# Designing a minibinder against methylmalonic aciduria and homocystinuria type D protein

The binder covers a largely hydrophobic surface made of several β-strands and the helices and loops around them, including an N-terminal strand whose backbone is open to pairing. This surface belongs to the methylmalonic aciduria and homocystinuria type D protein from Cyanophyceae.

Target sequence, possibly a single domain: MLIVLQPCDCDLLKRSPIAEAQKDKLRRRFLKLGYAIAVQINRLGYAAAIFDPRTGLPLLARPGKLRLDDVAIVQATLGYRTTCSHGCSIVLHPTWGRAVYPSTLVSSAEPALVEQILREIAE

Starting binder, 67 residues: MSKKEVIKIPFLPSKDGIPYAILTLEKNGKSKGDLIFIIEDGKPKLYFYDDEKESYKEVKVIAIELK

The predicted pose of the binder on its target:
Amino acid sequence: MLIVLQPCDCDLLKRSPIAEAQKDKLRRRFLKLGYAIAVQINRLGYAAAIFDPRTGLPLLARPGKLRLDDVAIVQATLGYRTTCSHGCSIVLHPTWGRAVYPSTLVSSAEPALVEQILREIAE
Amino acid sequence: MSKKEVIKIPFLPSKDGIPYAILTLEKNGKSKGDLIFIIEDGKPKLYFYDDEKESYKEVKVIAIELK
Repeated sequence: MLIVLQPCDCDLLKRSPIAEAQKDKLRRRFLKLGYAIAVQINRLGYAAAIFDPRTGLPLLARPGKLRLDDVAIVQATLGYRTTCSHGCSIVLHPTWGRAVYPSTLVSSAEPALVEQILREIAE
Repeated sequence: MSKKEVIKIPFLPSKDGIPYAILTLEKNGKSKGDLIFIIEDGKPKLYFYDDEKESYKEVKVIAIELK
């Protein structure tokens, strides 16, 4: 499981047009990166799924009955605090505070292979 | 229980560590395996069942920060 954390220009607890535009920008950035990673994972014979941060539904796999909650994943796996307002949960990042956008990719590949792919894509 | 901030488990809790398939990974409409979450000691454990290898492996977590 690869968790991708992106800093934001604003507090994501607010439901402003600026916050929504930031979430859409960071979602598109994640999907571009995640797709590139998933293609390389698939070429090496492993499975991958990219979870759409808006819906919690997988893009490269058949959805089950459950939606993935990126905020809950970060809390359960990384131990970061979360906060909630008006039914929306957000991550409290230790450095970025509420200005963090979490997203998730899952794969059958080993962590070291995923890290190598990340280094190659960054080039 | 919508009145309080609660730590959301990302998936419906399975009873007593029973495996619970939540996602089938496919390529070209062909199943490649299942992603399985179970609750152990109040924490989710993630496994992948590989259909070709017919075996389970624990899925490890890595995190990156994009700036």

At the start, the binder's fifth strand pairs with target Met1 to Leu5, while its first two strands cover target Ala47, Ala49, Phe51 and Val106. However plausible they look, all structures and binding effects here are predicted rather than measured. Each mutant is made from the best design so far, and its mutations are carried forward only where stated.

## 1. Ile62Leu and Ile64Val

With Ile62Leu and Ile64Val, computed binding stays about level with the starting design. Both positions keep their backbone hydrogen bonds to the target's first strand, although binder residue 62 loses target Val114, residue 64 loses target Val4, and the pose shifts. The pairing seems to tolerate these exchanges among aliphatic side chains.

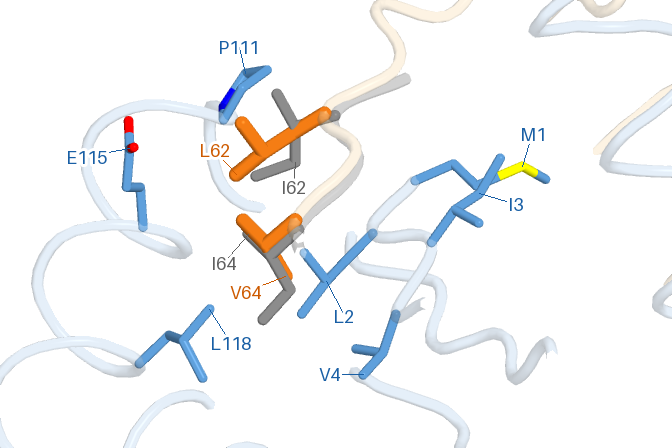
Ile62Leu and Ile64Val, with old side chains in gray, new ones in orange, and target residues including Leu2, Val4 and Leu118 in blue. Here and below, any dashes link polar atoms that lie close in one sampled model; the text goes by what most predictions agree on, which may be fewer bonds.

## 2. Glu26Asp

Glu26Asp is predicted to bind about as tightly as the starting design. Binder Glu26 forms a salt bridge with target Arg62, whereas aspartate, one methylene shorter, finds no lasting partner. The bridge apparently contributes little, as is common for ion pairs that compete with water.

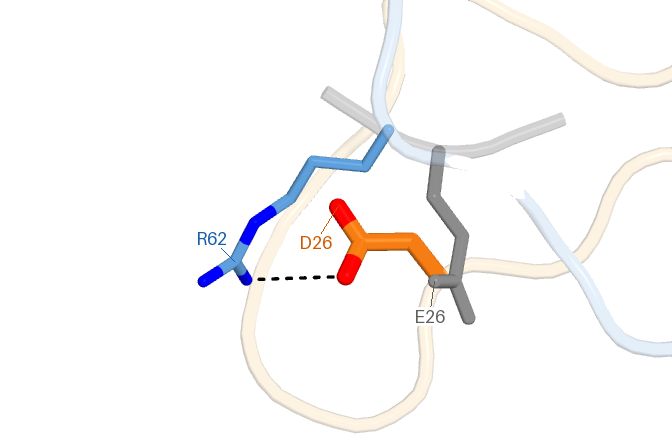
Glu26Asp and target Arg62, with the old binder superimposed on the new pose.

## 3. Ala63Phe and Glu65Tyr

The mutant combining Ala63Phe and Glu65Tyr is expected to be a weaker binder. Beforehand, binder Ala63 touches target Leu78, and binder Glu65 lies against target Leu5 and Trp96 while hydrogen-bonding to His93. The mutant cannot be placed reliably, so its contacts are unknown. Crowding by the aromatic rings is possible, but neither can be singled out.

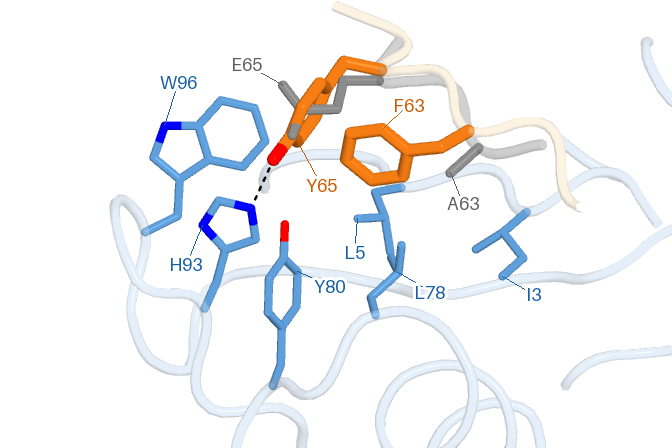
Ala63Phe and Glu65Tyr with target Leu5, Leu78, His93 and Trp96.

## 4. Ile22Leu and Leu23Ala

Together, Ile22Leu and Leu23Ala outperform the starting design in silico, and both are carried forward. Binder Ile22 only grazes target Leu66, whereas leucine rests against it and makes a backbone hydrogen bond with target Gly64. The smaller residue 23 trades target Phe51 for Pro58, and binder Ala21 gains a backbone bond to target Leu66. The pair probably lets the binder's first strand settle closer to this target loop.

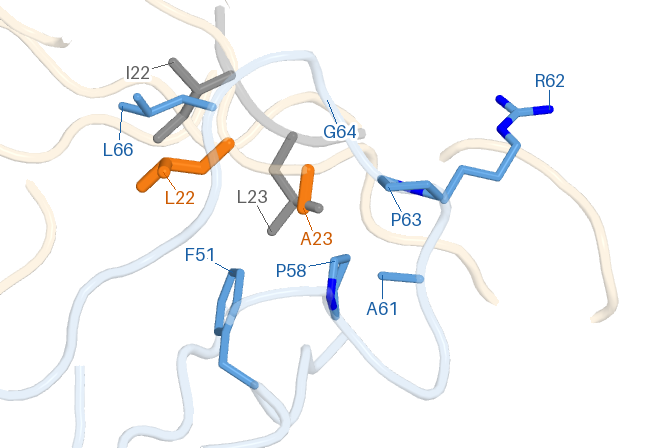
Ile22Leu and Leu23Ala with target Phe51, Pro58, Gly64 and Leu66.

## 5. Ile62Thr and Glu65Phe

Computed binding goes down with Ile62Thr and Glu65Phe. Threonine preserves the strand pairing but loses target Val114, and it brings a hydroxyl into hydrophobic surroundings near target Leu2. Phenylalanine still touches target Leu5 and Trp96 but gives up the hydrogen bond to His93. Either mutation could contribute to the decline.

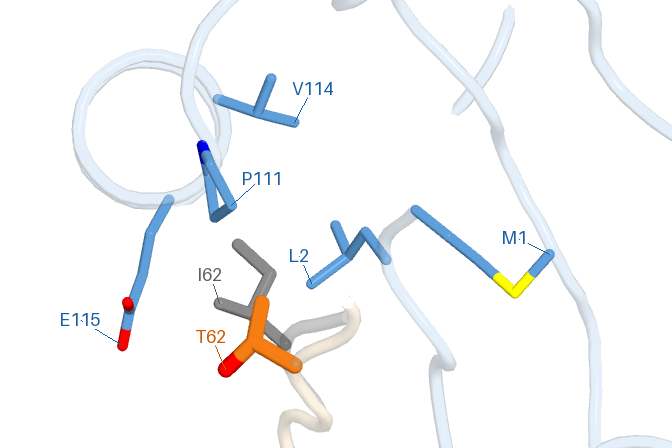
Ile62Thr with target Leu2, Pro111 and Val114.

## 6. Phe37Gln

Phe37Gln is predicted to bind far more tightly and becomes the best design so far. Both side chains touch target Leu66, so the local contact does not explain the gain. Elsewhere, binder Leu25 now reaches target Ser107 and Ser108, and binder Lys27 reaches target Gly45. Replacing a rigid ring with a flexible, polar side chain may let the binder's sheet seat better.

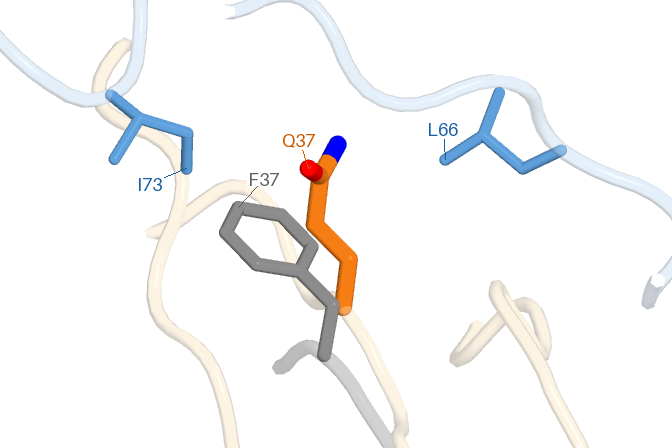
Phe37Gln with target Leu66 and Ile73.

## 7. Glu26Ile and Glu65Leu

Glu26Ile with Glu65Leu scores about level with the best design so far. Isoleucine stays against target Arg62 without a salt bridge. Leucine loses the hydrogen bond to target His93 but touches that residue along with Leu5, Pro7 and Trp96. Neither polar interaction appears essential, though the added hydrophobic contact may be offsetting a loss.

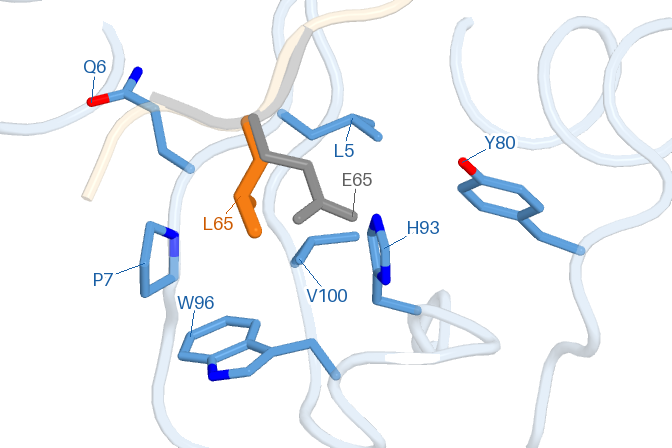
Glu65Leu with target Leu5, Pro7, His93 and Trp96.

## 8. Lys32Ile

Lys32Ile leaves computed binding essentially unchanged. Either side chain lies against target Ala47, which suggests that this contact needs only a stretch of hydrocarbon. Binder Ile9 also picks up target Leu57, Lys65 and Leu66, with no evident net benefit.

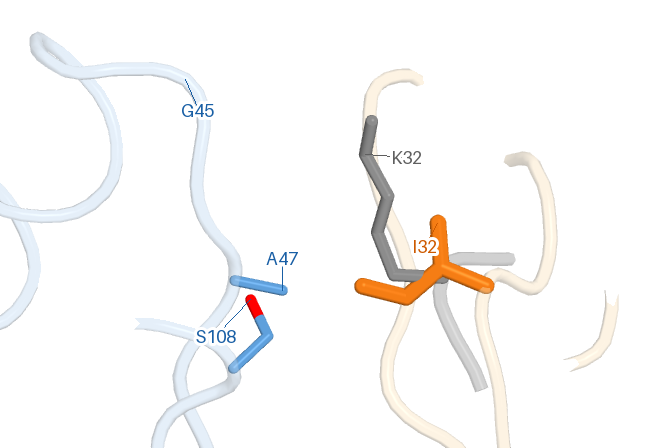
Lys32Ile with target Gly45, Ala47 and Ser108.

## 9. Ala21Leu

Ala21Leu is expected to be neither a stronger nor a weaker binder. The backbone hydrogen bonds to target Lys65 and Leu66 persist, and leucine adds a contact with target Gly64. This position seems to work mainly through its backbone, which both residues supply equally.

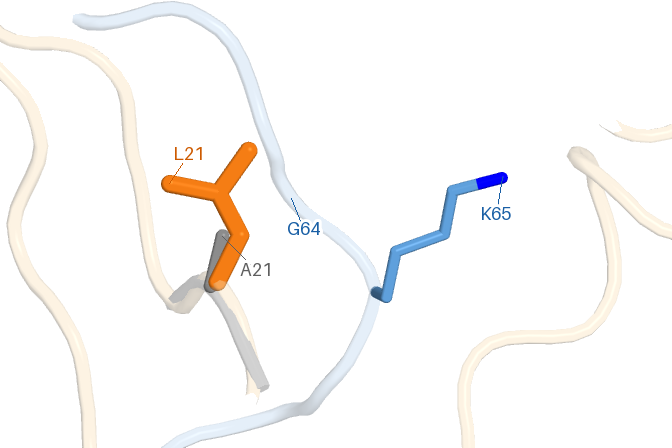
Ala21Leu with target Gly64 and Lys65.

## 10. Leu25His and Lys67Ala

Computed binding falls sharply with Leu25His and Lys67Ala. Binder Leu25 sits among target Ala47, Ala49, Ser107 and Ser108, but histidine, in a shifted pose, only brushes target Arg62 to Gly64. Binder Ala21 also loses its backbone bonds to the target loop. Binder Ala67 keeps a backbone bond to target Arg29 but no longer reaches Pro7 or Trp96. A polar ring may fit poorly in the leucine's site, though the two effects are not separated.

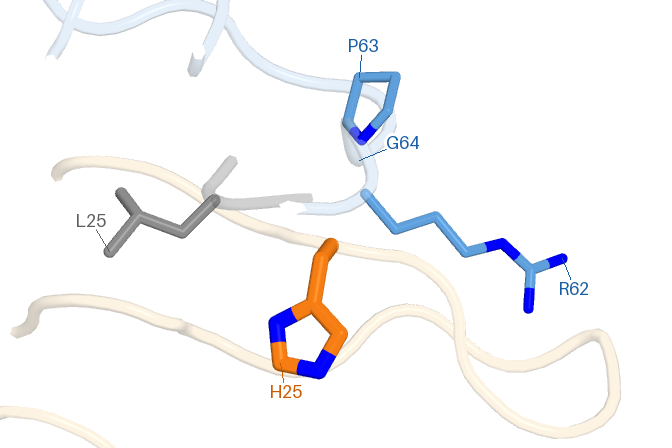
Leu25His with target Arg62, Pro63 and Gly64, the old binder overlaid on the new pose.

## 11. Leu25Ile and Lys27His

A mutant carrying Leu25Ile and Lys27His is predicted to bind more weakly. Isoleucine retains target Ala47 but loses Ala49, Ser107 and Ser108, and histidine lets go of target Gly45. Since isoleucine is as hydrophobic as leucine but branches nearer the backbone, shape may matter at position 25. The histidine could share the blame.

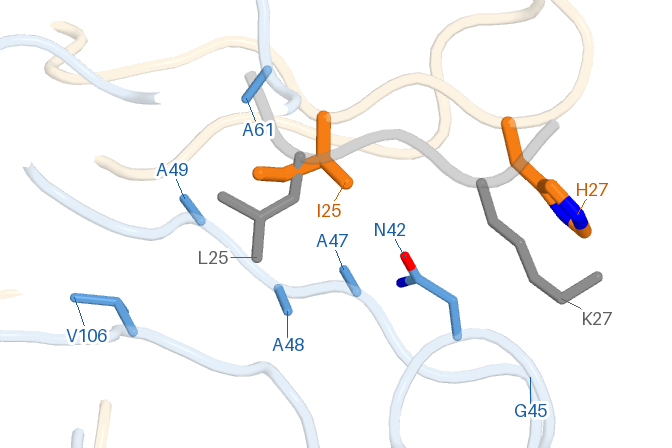
Leu25Ile and Lys27His with target Gly45, Ala47 and Ala49.

## 12. Leu46Lys

Leu46Lys scores far below the best design so far. Lysine still reaches target Met1 and Ile73, but binder Pro44 loses the target helix at Ala72, Ile73 and Ala76. The likely cost is a charge placed among nonpolar side chains, where it sheds water without finding a partner. A residue can keep its neighbours and still suit them poorly.

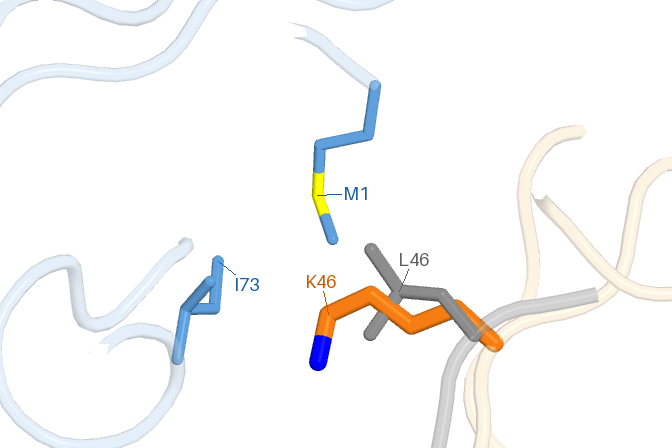
Leu46Lys with target Met1 and Ile73.

## 13. Tyr20Ile, Leu25Val and Glu26Asp

The combination of Tyr20Ile, Leu25Val and Glu26Asp is expected to be a much weaker binder. The pose shifts, with binder Ile20 gaining target Phe51 and Gly64 while binder Ala21 loses its backbone bonds. Valine leaves the site around target Ala47, its backbone bonding to Asn42 instead, and aspartate loses the bridge to target Arg62. Glu26Asp alone is neutral in an earlier background, so suspicion falls mainly on the other two.

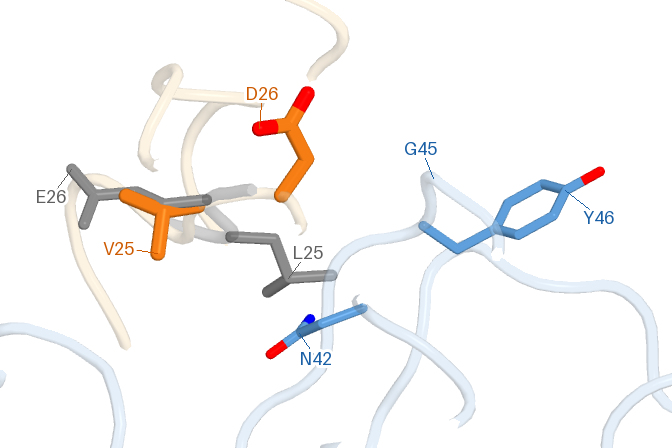
Leu25Val and Glu26Asp with target Asn42, Gly45 and Tyr46, the old binder overlaid on the new pose.

## 14. Leu22Pro

Leu22Pro underperforms badly in silico. Binder Leu22 touches target Phe51, Leu66, Arg67 and Leu68 and bonds to the backbone of Gly64, while proline keeps only target Leu66. Proline lacks an amide hydrogen and restricts the backbone, so it probably disrupts pairing as well as side-chain fit.

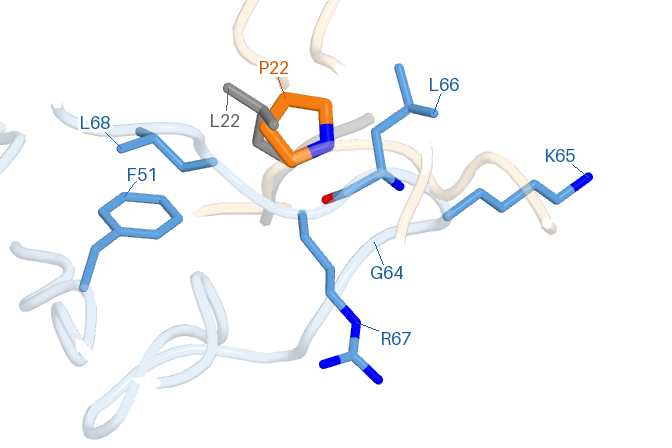
Leu22Pro with target Phe51 and Gly64 to Leu68.

## 15. Lys27Phe, Lys32Ile and Ile62Leu

Computed binding goes up with Lys27Phe, Lys32Ile and Ile62Leu, and all three are carried forward. Where binder Lys27 meets only target Gly45, phenylalanine spreads across Asn42, Gly45 and Tyr46. Binder residue 32 stays on target Ala47, and residue 62 keeps its strand pairing but loses target Pro111. The ring is the likeliest contributor, since the other mutations appear in earlier neutral mutants, but it is not tested alone.

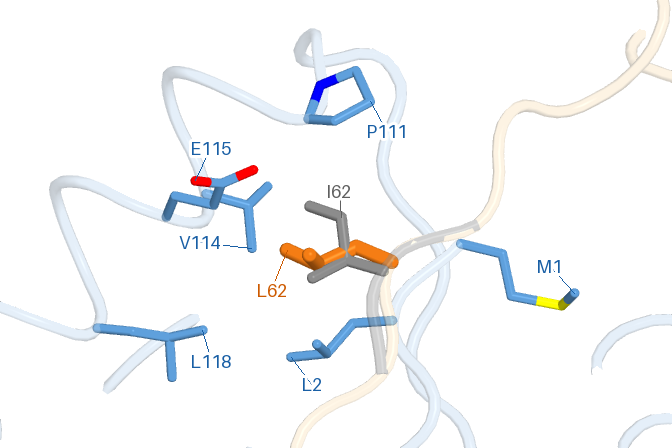
Ile62Leu with target Leu2, Pro111, Val114 and Glu115.

## 16. Ile7Pro and Ser31Pro

Ile7Pro and Ser31Pro make little difference to predicted binding. Binder residue 7 loses its backbone hydrogen bond to target Arg67, and residue 31 remains at the fringe of target Arg62. Proline seems tolerable at these peripheral positions, in contrast to position 22.

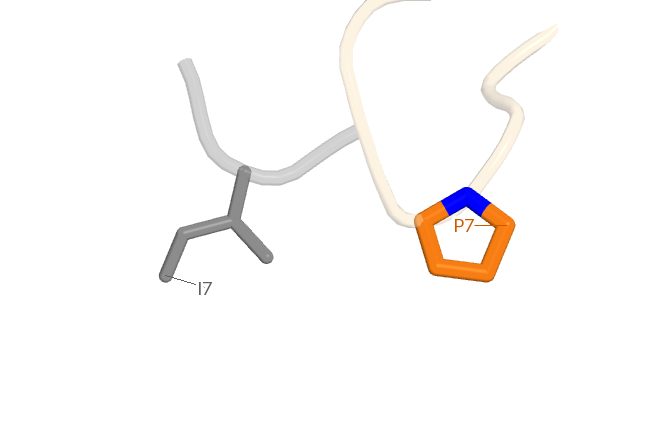
Ile7Pro with the old binder superimposed on the new pose and no target residue near enough to draw.

## 17. Thr24Glu, Ala63Val and Lys67Glu

With Thr24Glu, Ala63Val and Lys67Glu, the design is predicted to bind more weakly. Binder residue 24 keeps its hold on target Arg62, and valine adds target Ile3 and Leu5 to the Leu78 contact. Binder residue 67 loses target Trp96, and binder Leu25 loses target Ser107. These mixed changes do not identify a cause.

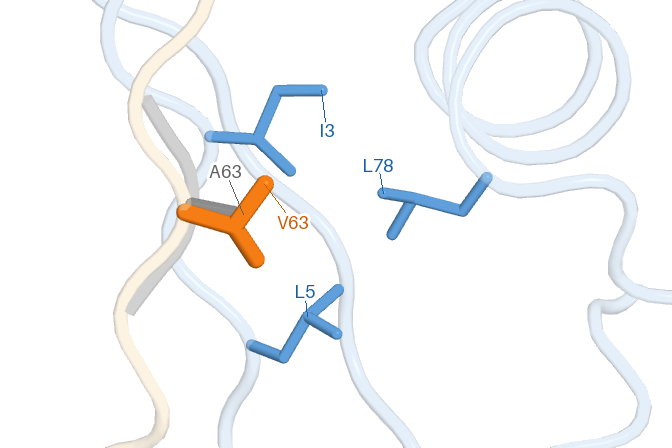
Ala63Val with target Ile3, Leu5 and Leu78.

## 18. Leu22Ile and Glu65Lys

Leu22Ile with Glu65Lys scores below the best design so far. Isoleucine keeps target Phe51, Leu66 and Leu68 and the backbone bond to Gly64. Lysine touches target Leu5 and Trp96 but loses the hydrogen bond to His93. Leucine at position 65 also loses that bond in a neutral mutant, so the positive charge or a subtler misfit at position 22 is a more plausible cause.

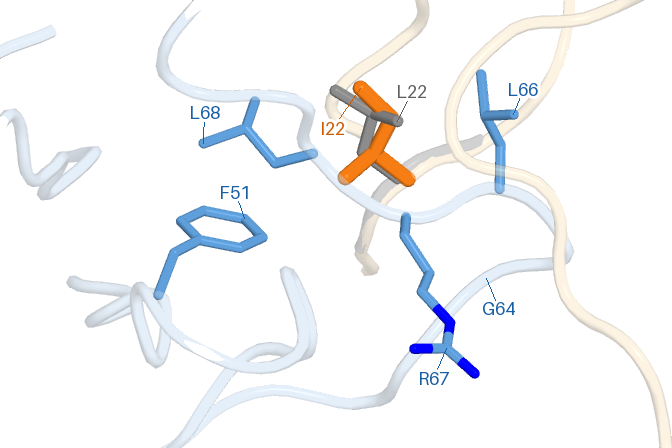
Leu22Ile with target Phe51, Gly64, Leu66 and Leu68.

## What this target wants from a binder

The best design overall is mutant 15, which is predicted to bind far more tightly than the start. It carries Ile22Leu, Leu23Ala, Lys27Phe, Lys32Ile, Phe37Gln and Ile62Leu.

Final sequence: MSKKEVIKIPFLPSKDGIPYALATLEFNGKSIGDLIQIIEDGKPKLYFYDDEKESYKEVKVLAIELK

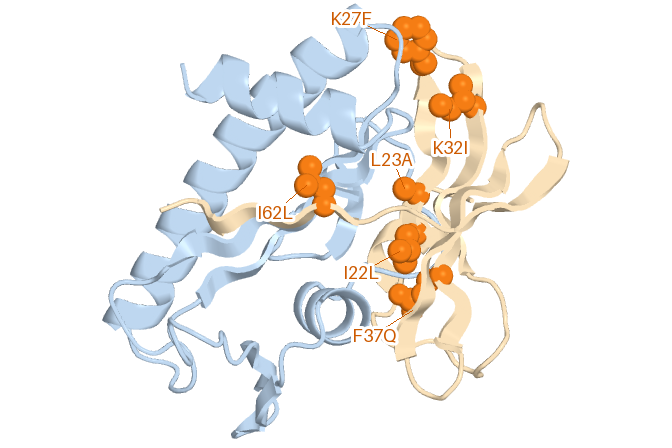
The final complex, with the target in pale blue, the binder in pale orange and side chains that differ from the start as orange spheres.

The predictions favor backbone pairing in two regions: binder residues 60 to 66 along the target's first strand, and binder residues 21 to 24 along the target loop from Arg62 to Leu66. In the binder, they favor isoleucine or leucine at 62, and leucine at 22 paired with alanine at 23. Glutamine in place of phenylalanine at 37 is the only gain traced to a single mutation.

Hydrophobic side chains complete the modelled interface. Binder Leu46 suits target Met1 and Ile73, binder Leu25 suits the site around target Ala47, and binder Phe27 probably helps beside target Tyr46. Binder positions 21, 26 and 32 accept the alternatives tried, and the salt bridge to target Arg62 appears optional.

The clearest things to avoid in the binder are proline at 22 and lysine at 46. Every mutant that replaces Leu25, enlarges Ala63, replaces Lys67, or puts an aromatic residue or lysine at 65 also underperforms in silico, although each of those mutations comes with others.